Fitting a Minibinder to a DUF1425 Domain-Containing Protein

How do you grip a surface where greasy side chains sit among charges of both signs and exposed backbone? A binder has to cover the nonpolar patches without stranding the polar groups between them. That is the problem posed by the strands and loops of our target, a DUF1425 domain-containing protein from Campylobacterales.

Here is the target: MPITKSLTPLYAAGILLVLMSGCASKVDIIGEERVEINHHKSFQEGAFLKVVAELENDDNDETEGFVYQIEWYDKNGIIKDTTPWKPITIHKNQKVQIVEMSSVPDVVDYKIIVSVPEK

Here is the starting binder, 70 residues long: PPSPFPEGKTPEEREADYRQGFEIAKENPELLAEYKAMQLEHLKVFIEQLEDEELIRRMRELYEEVKAAQ

Modelled complex:
Amino acid sequence: MPITKSLTPLYAAGILLVLMSGCASKVDIIGEERVEINHHKSFQEGAFLKVVAELENDDNDETEGFVYQIEWYDKNGIIKDTTPWKPITIHKNQKVQIVEMSSVPDVVDYKIIVSVPEK
Amino acid sequence: PPSPFPEGKTPEEREADYRQGFEIAKENPELLAEYKAMQLEHLKVFIEQLEDEELIRRMRELYEEVKAAQ
Repeated sequence: MPITKSLTPLYAAGILLVLMSGCASKVDIIGEERVEINHHKSFQEGAFLKVVAELENDDNDETEGFVYQIEWYDKNGIIKDTTPWKPITIHKNQKVQIVEMSSVPDVVDYKIIVSVPEK
Repeated sequence: PPSPFPEGKTPEEREADYRQGFEIAKENPELLAEYKAMQLEHLKVFIEQLEDEELIRRMRELYEEVKAAQ
């Protein structure tokens, strides 16, 4: 039973919230979960999208080396470009900030891909 | 990894995007400086993926124009 019958839109809003919480993340970690992205944000700089993110080594015992790439998406959700795969090293219990900017205009969204090699 | 680009994005369409980006970056000296600092490597990687000799020549010319721009 709905919590309140006079709020029939609450069912629709609730359904929308569930669907939105199931939307794809802007972060994709390939391999073992030894790296975490603590936060990330984007902003327009002129016609370009700029992304700042903080990556953390979750491995208390070892320095981690991995690669990352940013996918740049247009308004239709189509990949317009990517960065190269870039290497990065994070010492145990440390955090590193990355900064990337699109090389092409009309980018409105991004995805951060991190590939963590097996040990 | 698999190609990140959907079908229908041709190398020539990507060239046009890069040229438009450079023209926009030139409008503001501060933006141009950041564009050069962050994007010359990315242009180089794009060129390395090309097979058409004429496109490679045009894109190398663009790379040098970006590198020299002020």

The binder meets the target with an opening loop and two helices. Every swap is in the binder, and each mutant is built on and compared with the best so far, the working design. Every verdict on binding is a prediction from a modelled interface, with neither structures nor outcomes measured.

On helix 2, L31 rests against the target's E45 and F48. E34 pairs with target K50, touches M101 and sits near the like-charged E45. Does swapping L to F at position 31 and E to K at position 34 make the association less stable? Yes, it is predicted to be far less stable. No reliable bound arrangement emerges, and we cannot divide the blame.

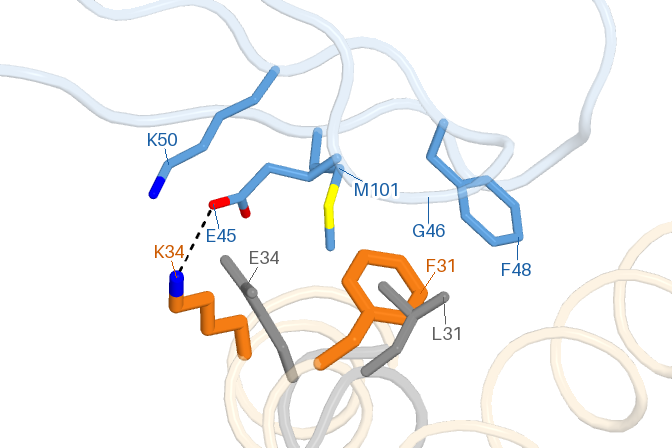
L to F at position 31 and E to K at position 34, old side chains gray and new orange, with target E45, F48 and K50 in blue. Each close-up shows one of several predicted models, with close polar atoms joined by dashes; the description keeps to bonds found in a majority of the models.

Y18, on helix 1, hydrogen-bonds to target D81 and touches S103 and V104. Swap Y to F at position 18, again with E to K at position 34: is binding up, down or flat? Down, in the prediction. K34 now pairs with target E45, but F18 keeps only S103. Losing the tyrosine hydroxyl may matter, as may giving up the pairing with K50.

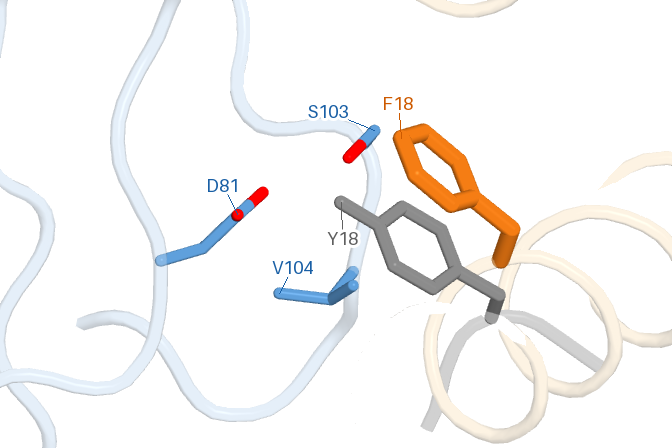
Y to F at position 18, with target D81, S103 and V104.

D17, on helix 1, forms a salt bridge with target K80 and touches V104, while V45, on helix 2, meets target P84. Any benefit from D to W at position 17 with V to W at position 45? None; the pair is a predicted liability. The complex cannot be modelled with confidence, perhaps because one or both tryptophans are too bulky.

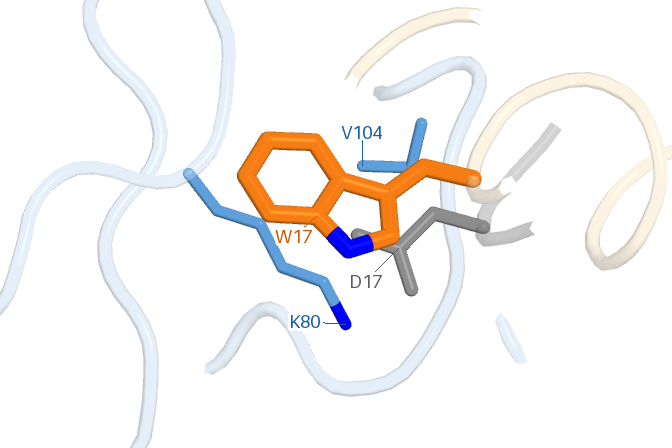
D to W at position 17, with target K80 and V104.

Return to the residues facing target D81 and P84. Does Y to F at position 18 with V to K at position 45 reduce affinity? Yes, predicted affinity drops sharply, and the binder's placement is uncertain. Both mutants lacking that hydroxyl fare poorly, though neither isolates it.

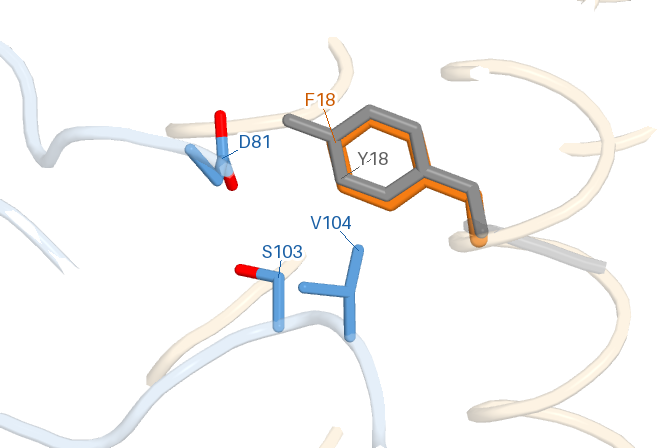
Y to F at position 18, laid onto the earlier design's pose, with target D81, S103 and V104.

How would you characterise E to F at position 34 alone, beside target E45, K50 and M101? Predicted binding is severely impaired. There is no dependable structure to inspect, but a nonpolar ring plausibly makes a poor substitute for a lysine's charge partner.

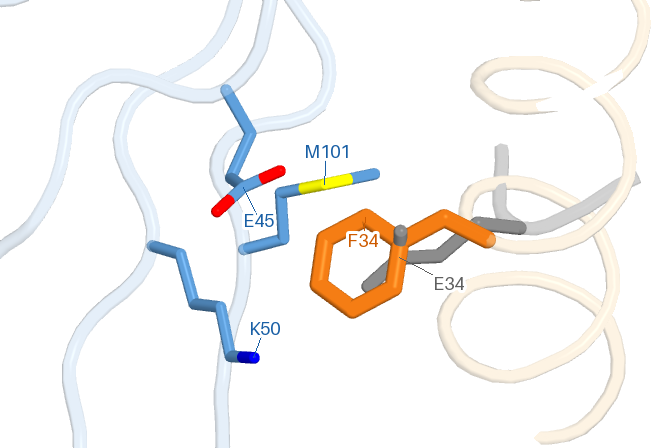
E to F at position 34, with target E45, K50 and M101.

The binder's loop residue K9 leans on target K80, the partner of D17. If we swap K to F at position 9 and D to E at position 17, does binding suffer? Yes, it is expected to. E17 keeps the salt bridge, but F9 finds no lasting contact and binder Y18 loses its hydrogen bond to D81. Either loss could contribute.

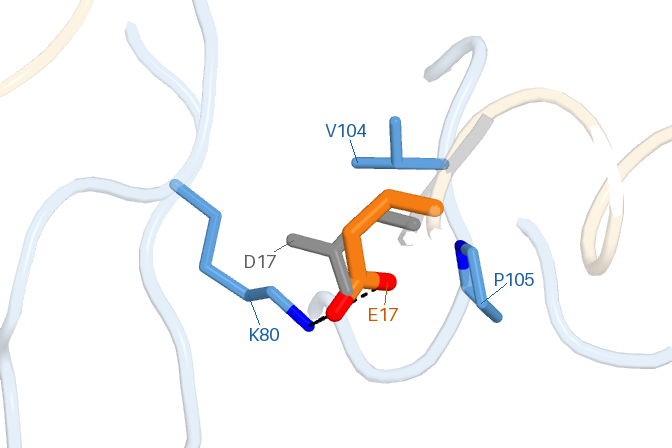
D to E at position 17, with target K80, V104 and P105.

Q39, on helix 2, hydrogen-bonds to target S103 and the backbone of M101 and S102; the binder's loop residue F5 has no regular target partner. Does F to E at position 5 with Q to I at position 39 destabilise the association? Yes, its computed stability falls. Neither newcomer engages the target, and the bridge from D17 to target K80 disappears. Isoleucine's side chain cannot hydrogen-bond, which is probably part of the cost.

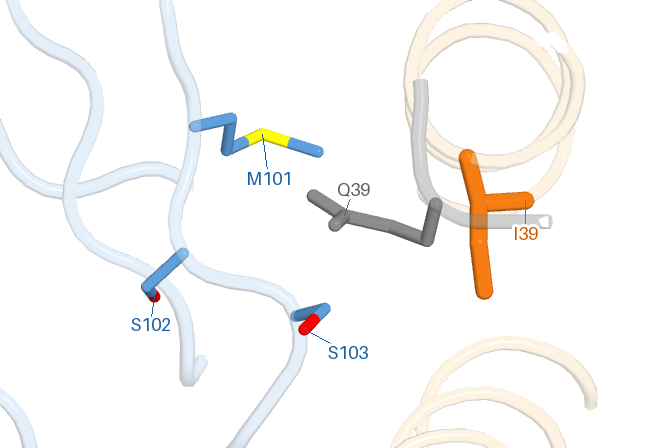
Q to I at position 39, with target M101, S102 and S103.

Further along helix 2, H42 lies against target T83, P84 and K86, hydrogen-bonding to that lysine. Up, down or flat after H to N at position 42? Predicted binding goes far up, and this mutant becomes the working design. N42 keeps P84 and the bond to K86, and adds a hydrogen bond to target E100. Elsewhere, binder F46 reaches P84 and binder Q49 bonds to the backbone of target W85, although D17 lets go of K80. A compact amide can accept a hydrogen bond from lysine while donating one to glutamate, and may let the helix settle closer.

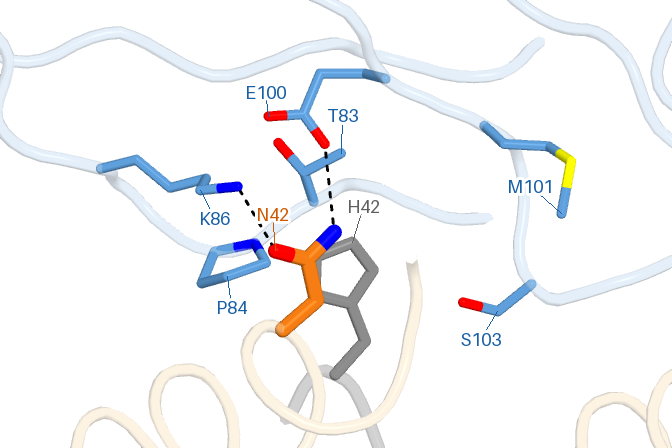
H to N at position 42, with target P84, K86 and E100.

With N42 touching target P84, K86 and E100, is there any benefit from N to Q at position 42? None; it is a large predicted liability. Q42 turns to target D81, S103 and the backbone of T82, and the new contacts of binder F46 and Q49 vanish. One extra methylene apparently puts the amide out of register.

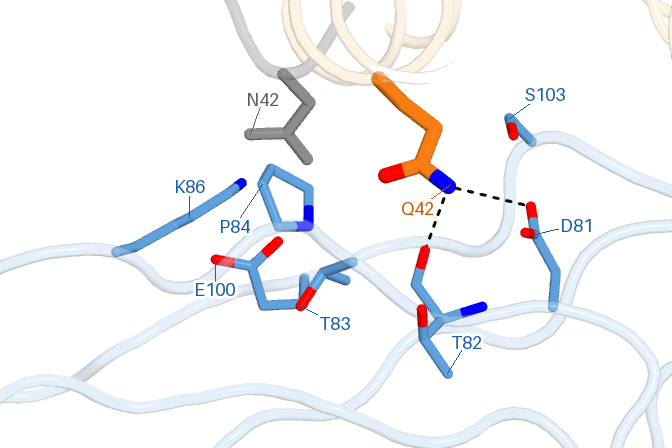
N to Q at position 42, with target D81, T82, K86 and E100.

Does N to L at position 42, in place of the amide bonded to target K86 and E100, reduce affinity? Yes, modelled affinity falls steeply. Leucine touches target T83 and P84 but makes neither hydrogen bond, so similar size seems insufficient.

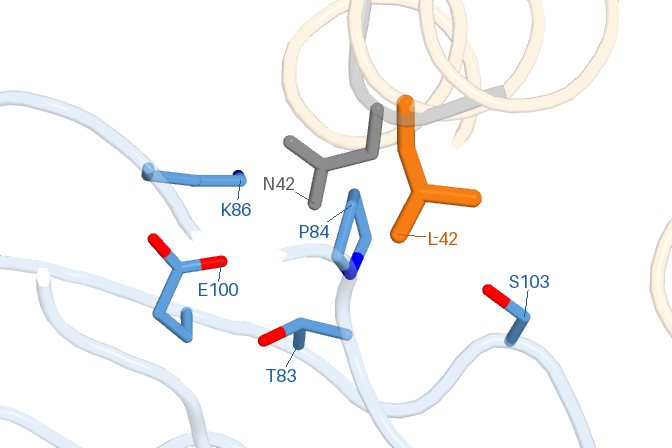
N to L at position 42, with target T83, P84, K86 and E100.

How would you describe N to Y at position 42, among those same neighbours? Binding is predicted to be greatly impaired, with no trustworthy docking. Taken together, the variants suggest that this spot needs both short reach and polarity.

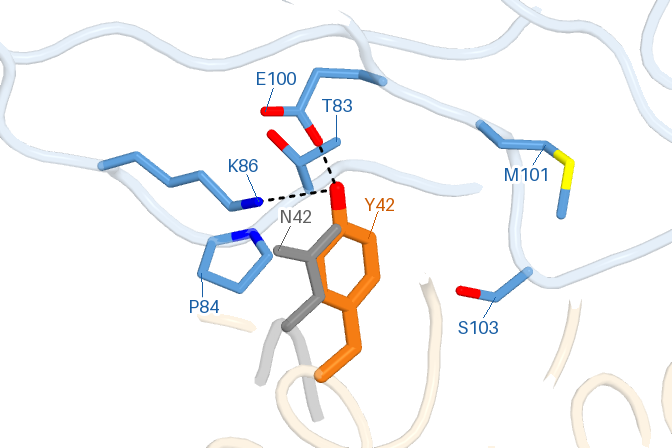
N to Y at position 42, with target P84, K86 and E100.

G21, on helix 1, only grazes target F48, S103 and P105. If we swap G to F at position 21, does binding suffer? Yes, heavily, says the prediction. No convincing complex forms in the model; glycine may be what allows the helix to approach so closely.

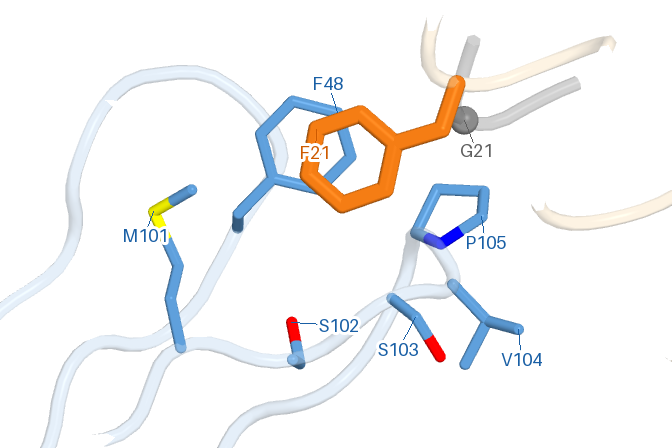
G to F at position 21, with target F48, S103 and P105.

At the binder's tip, P1 rests on target W85, while L31 now touches target F48. Does P to D at position 1 with L to P at position 31 make the association less stable? Yes, much less, as computed. Neither new residue holds a target contact. Proline may also distort helix 2, but the swaps are not tested separately.

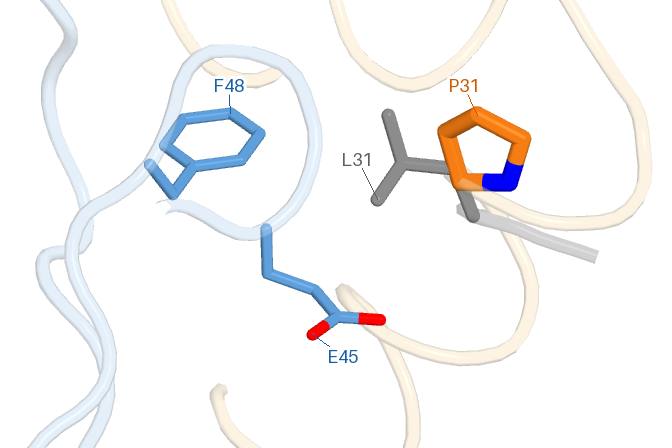
L to P at position 31, with target E45 and F48.

A25, on helix 1, also meets target F48, and Q39 bonds along target M101 to S103. Up, down or flat after A to F at position 25 with Q to D at position 39? Far down, by prediction. With no clear bound structure, crowding at F48 and an acid facing backbone carbonyls remain guesses.

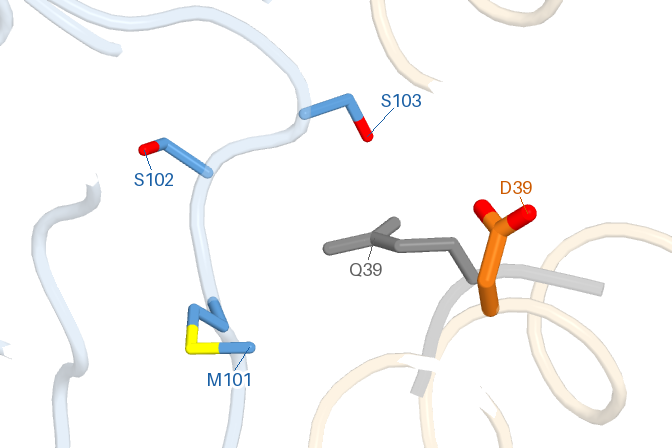
Q to D at position 39, with target M101, S102 and S103.

Y35, on helix 2, touches target F48 and S103 and bonds to the S103 backbone; the binder's loop residue E7 has no consistent target contact. Any benefit from E to P at position 7 with Y to H at position 35? Yes, a predicted benefit, and both swaps join the working design. H35 retains tyrosine's contacts and adds target M101, while P7 stays unengaged. The backbone of binder P4 gains hydrogen bonds to target Q69 and T82, and binder I24 reaches F48, though Q39 loses its bonds to the target backbone. The smaller ring may fit better, or proline may steady the loop; we cannot credit either alone.

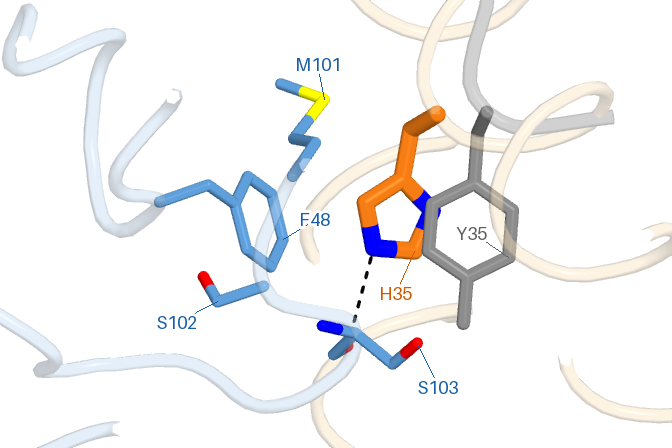
Y to H at position 35, with target F48, M101 and S103.

M38, on helix 2, lies across target E100 and M101, and E34 still pairs with target K50. Does E to I at position 34 with M to D at position 38 reduce affinity? Yes, predicted affinity plunges, and the binder has no reliable placement. Losing a salt bridge and putting an acid near E100 are both plausible causes.

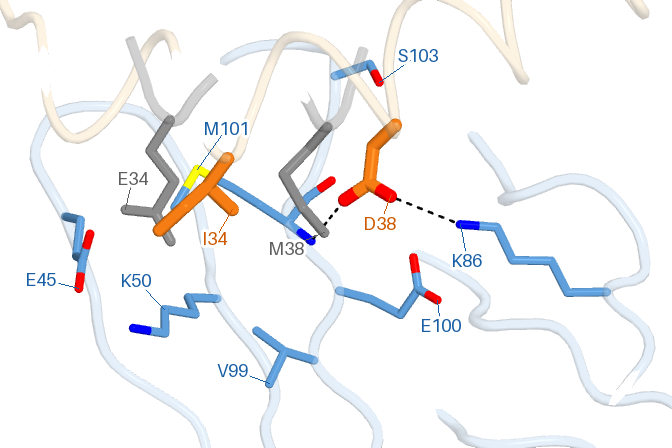
M to D at position 38 and E to I at position 34, with target K50, E100 and M101.

The best design overall carries E to P at position 7, Y to H at position 35 and H to N at position 42. It is predicted to bind far better than the start, through a confidently modelled interface.

Here is its sequence: PPSPFPPGKTPEEREADYRQGFEIAKENPELLAEHKAMQLENLKVFIEQLEDEELIRRMRELYEEVKAAQ

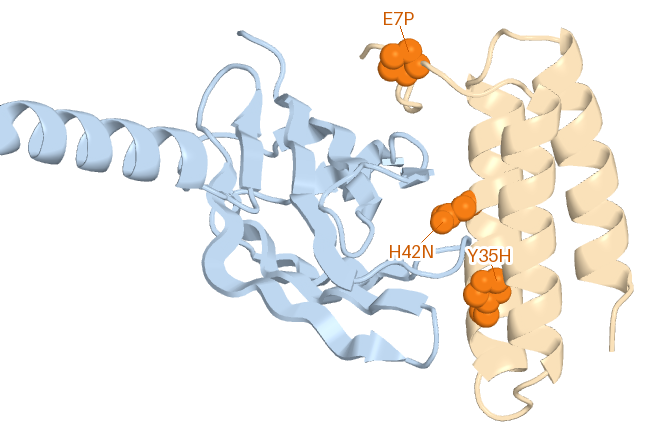
The final complex, target pale blue and binder pale orange, with side chains that differ from the start as orange spheres.

So what does this target want? Most clearly, the predictions favor a short amide at binder position 42, beside target P84 and K86. They favor histidine at 35, against target F48, M101 and S103, together with proline at 7. They support keeping glutamate at 34 for target K50 and glycine at 21. Less certainly, since the evidence comes from paired swaps, they favor tyrosine at 18 for target D81, glutamine at 39, and nonpolar side chains at 1, 25, 31, 38 and 45. They disfavor large rings at 21 and 34, and anything longer or greasier at 42.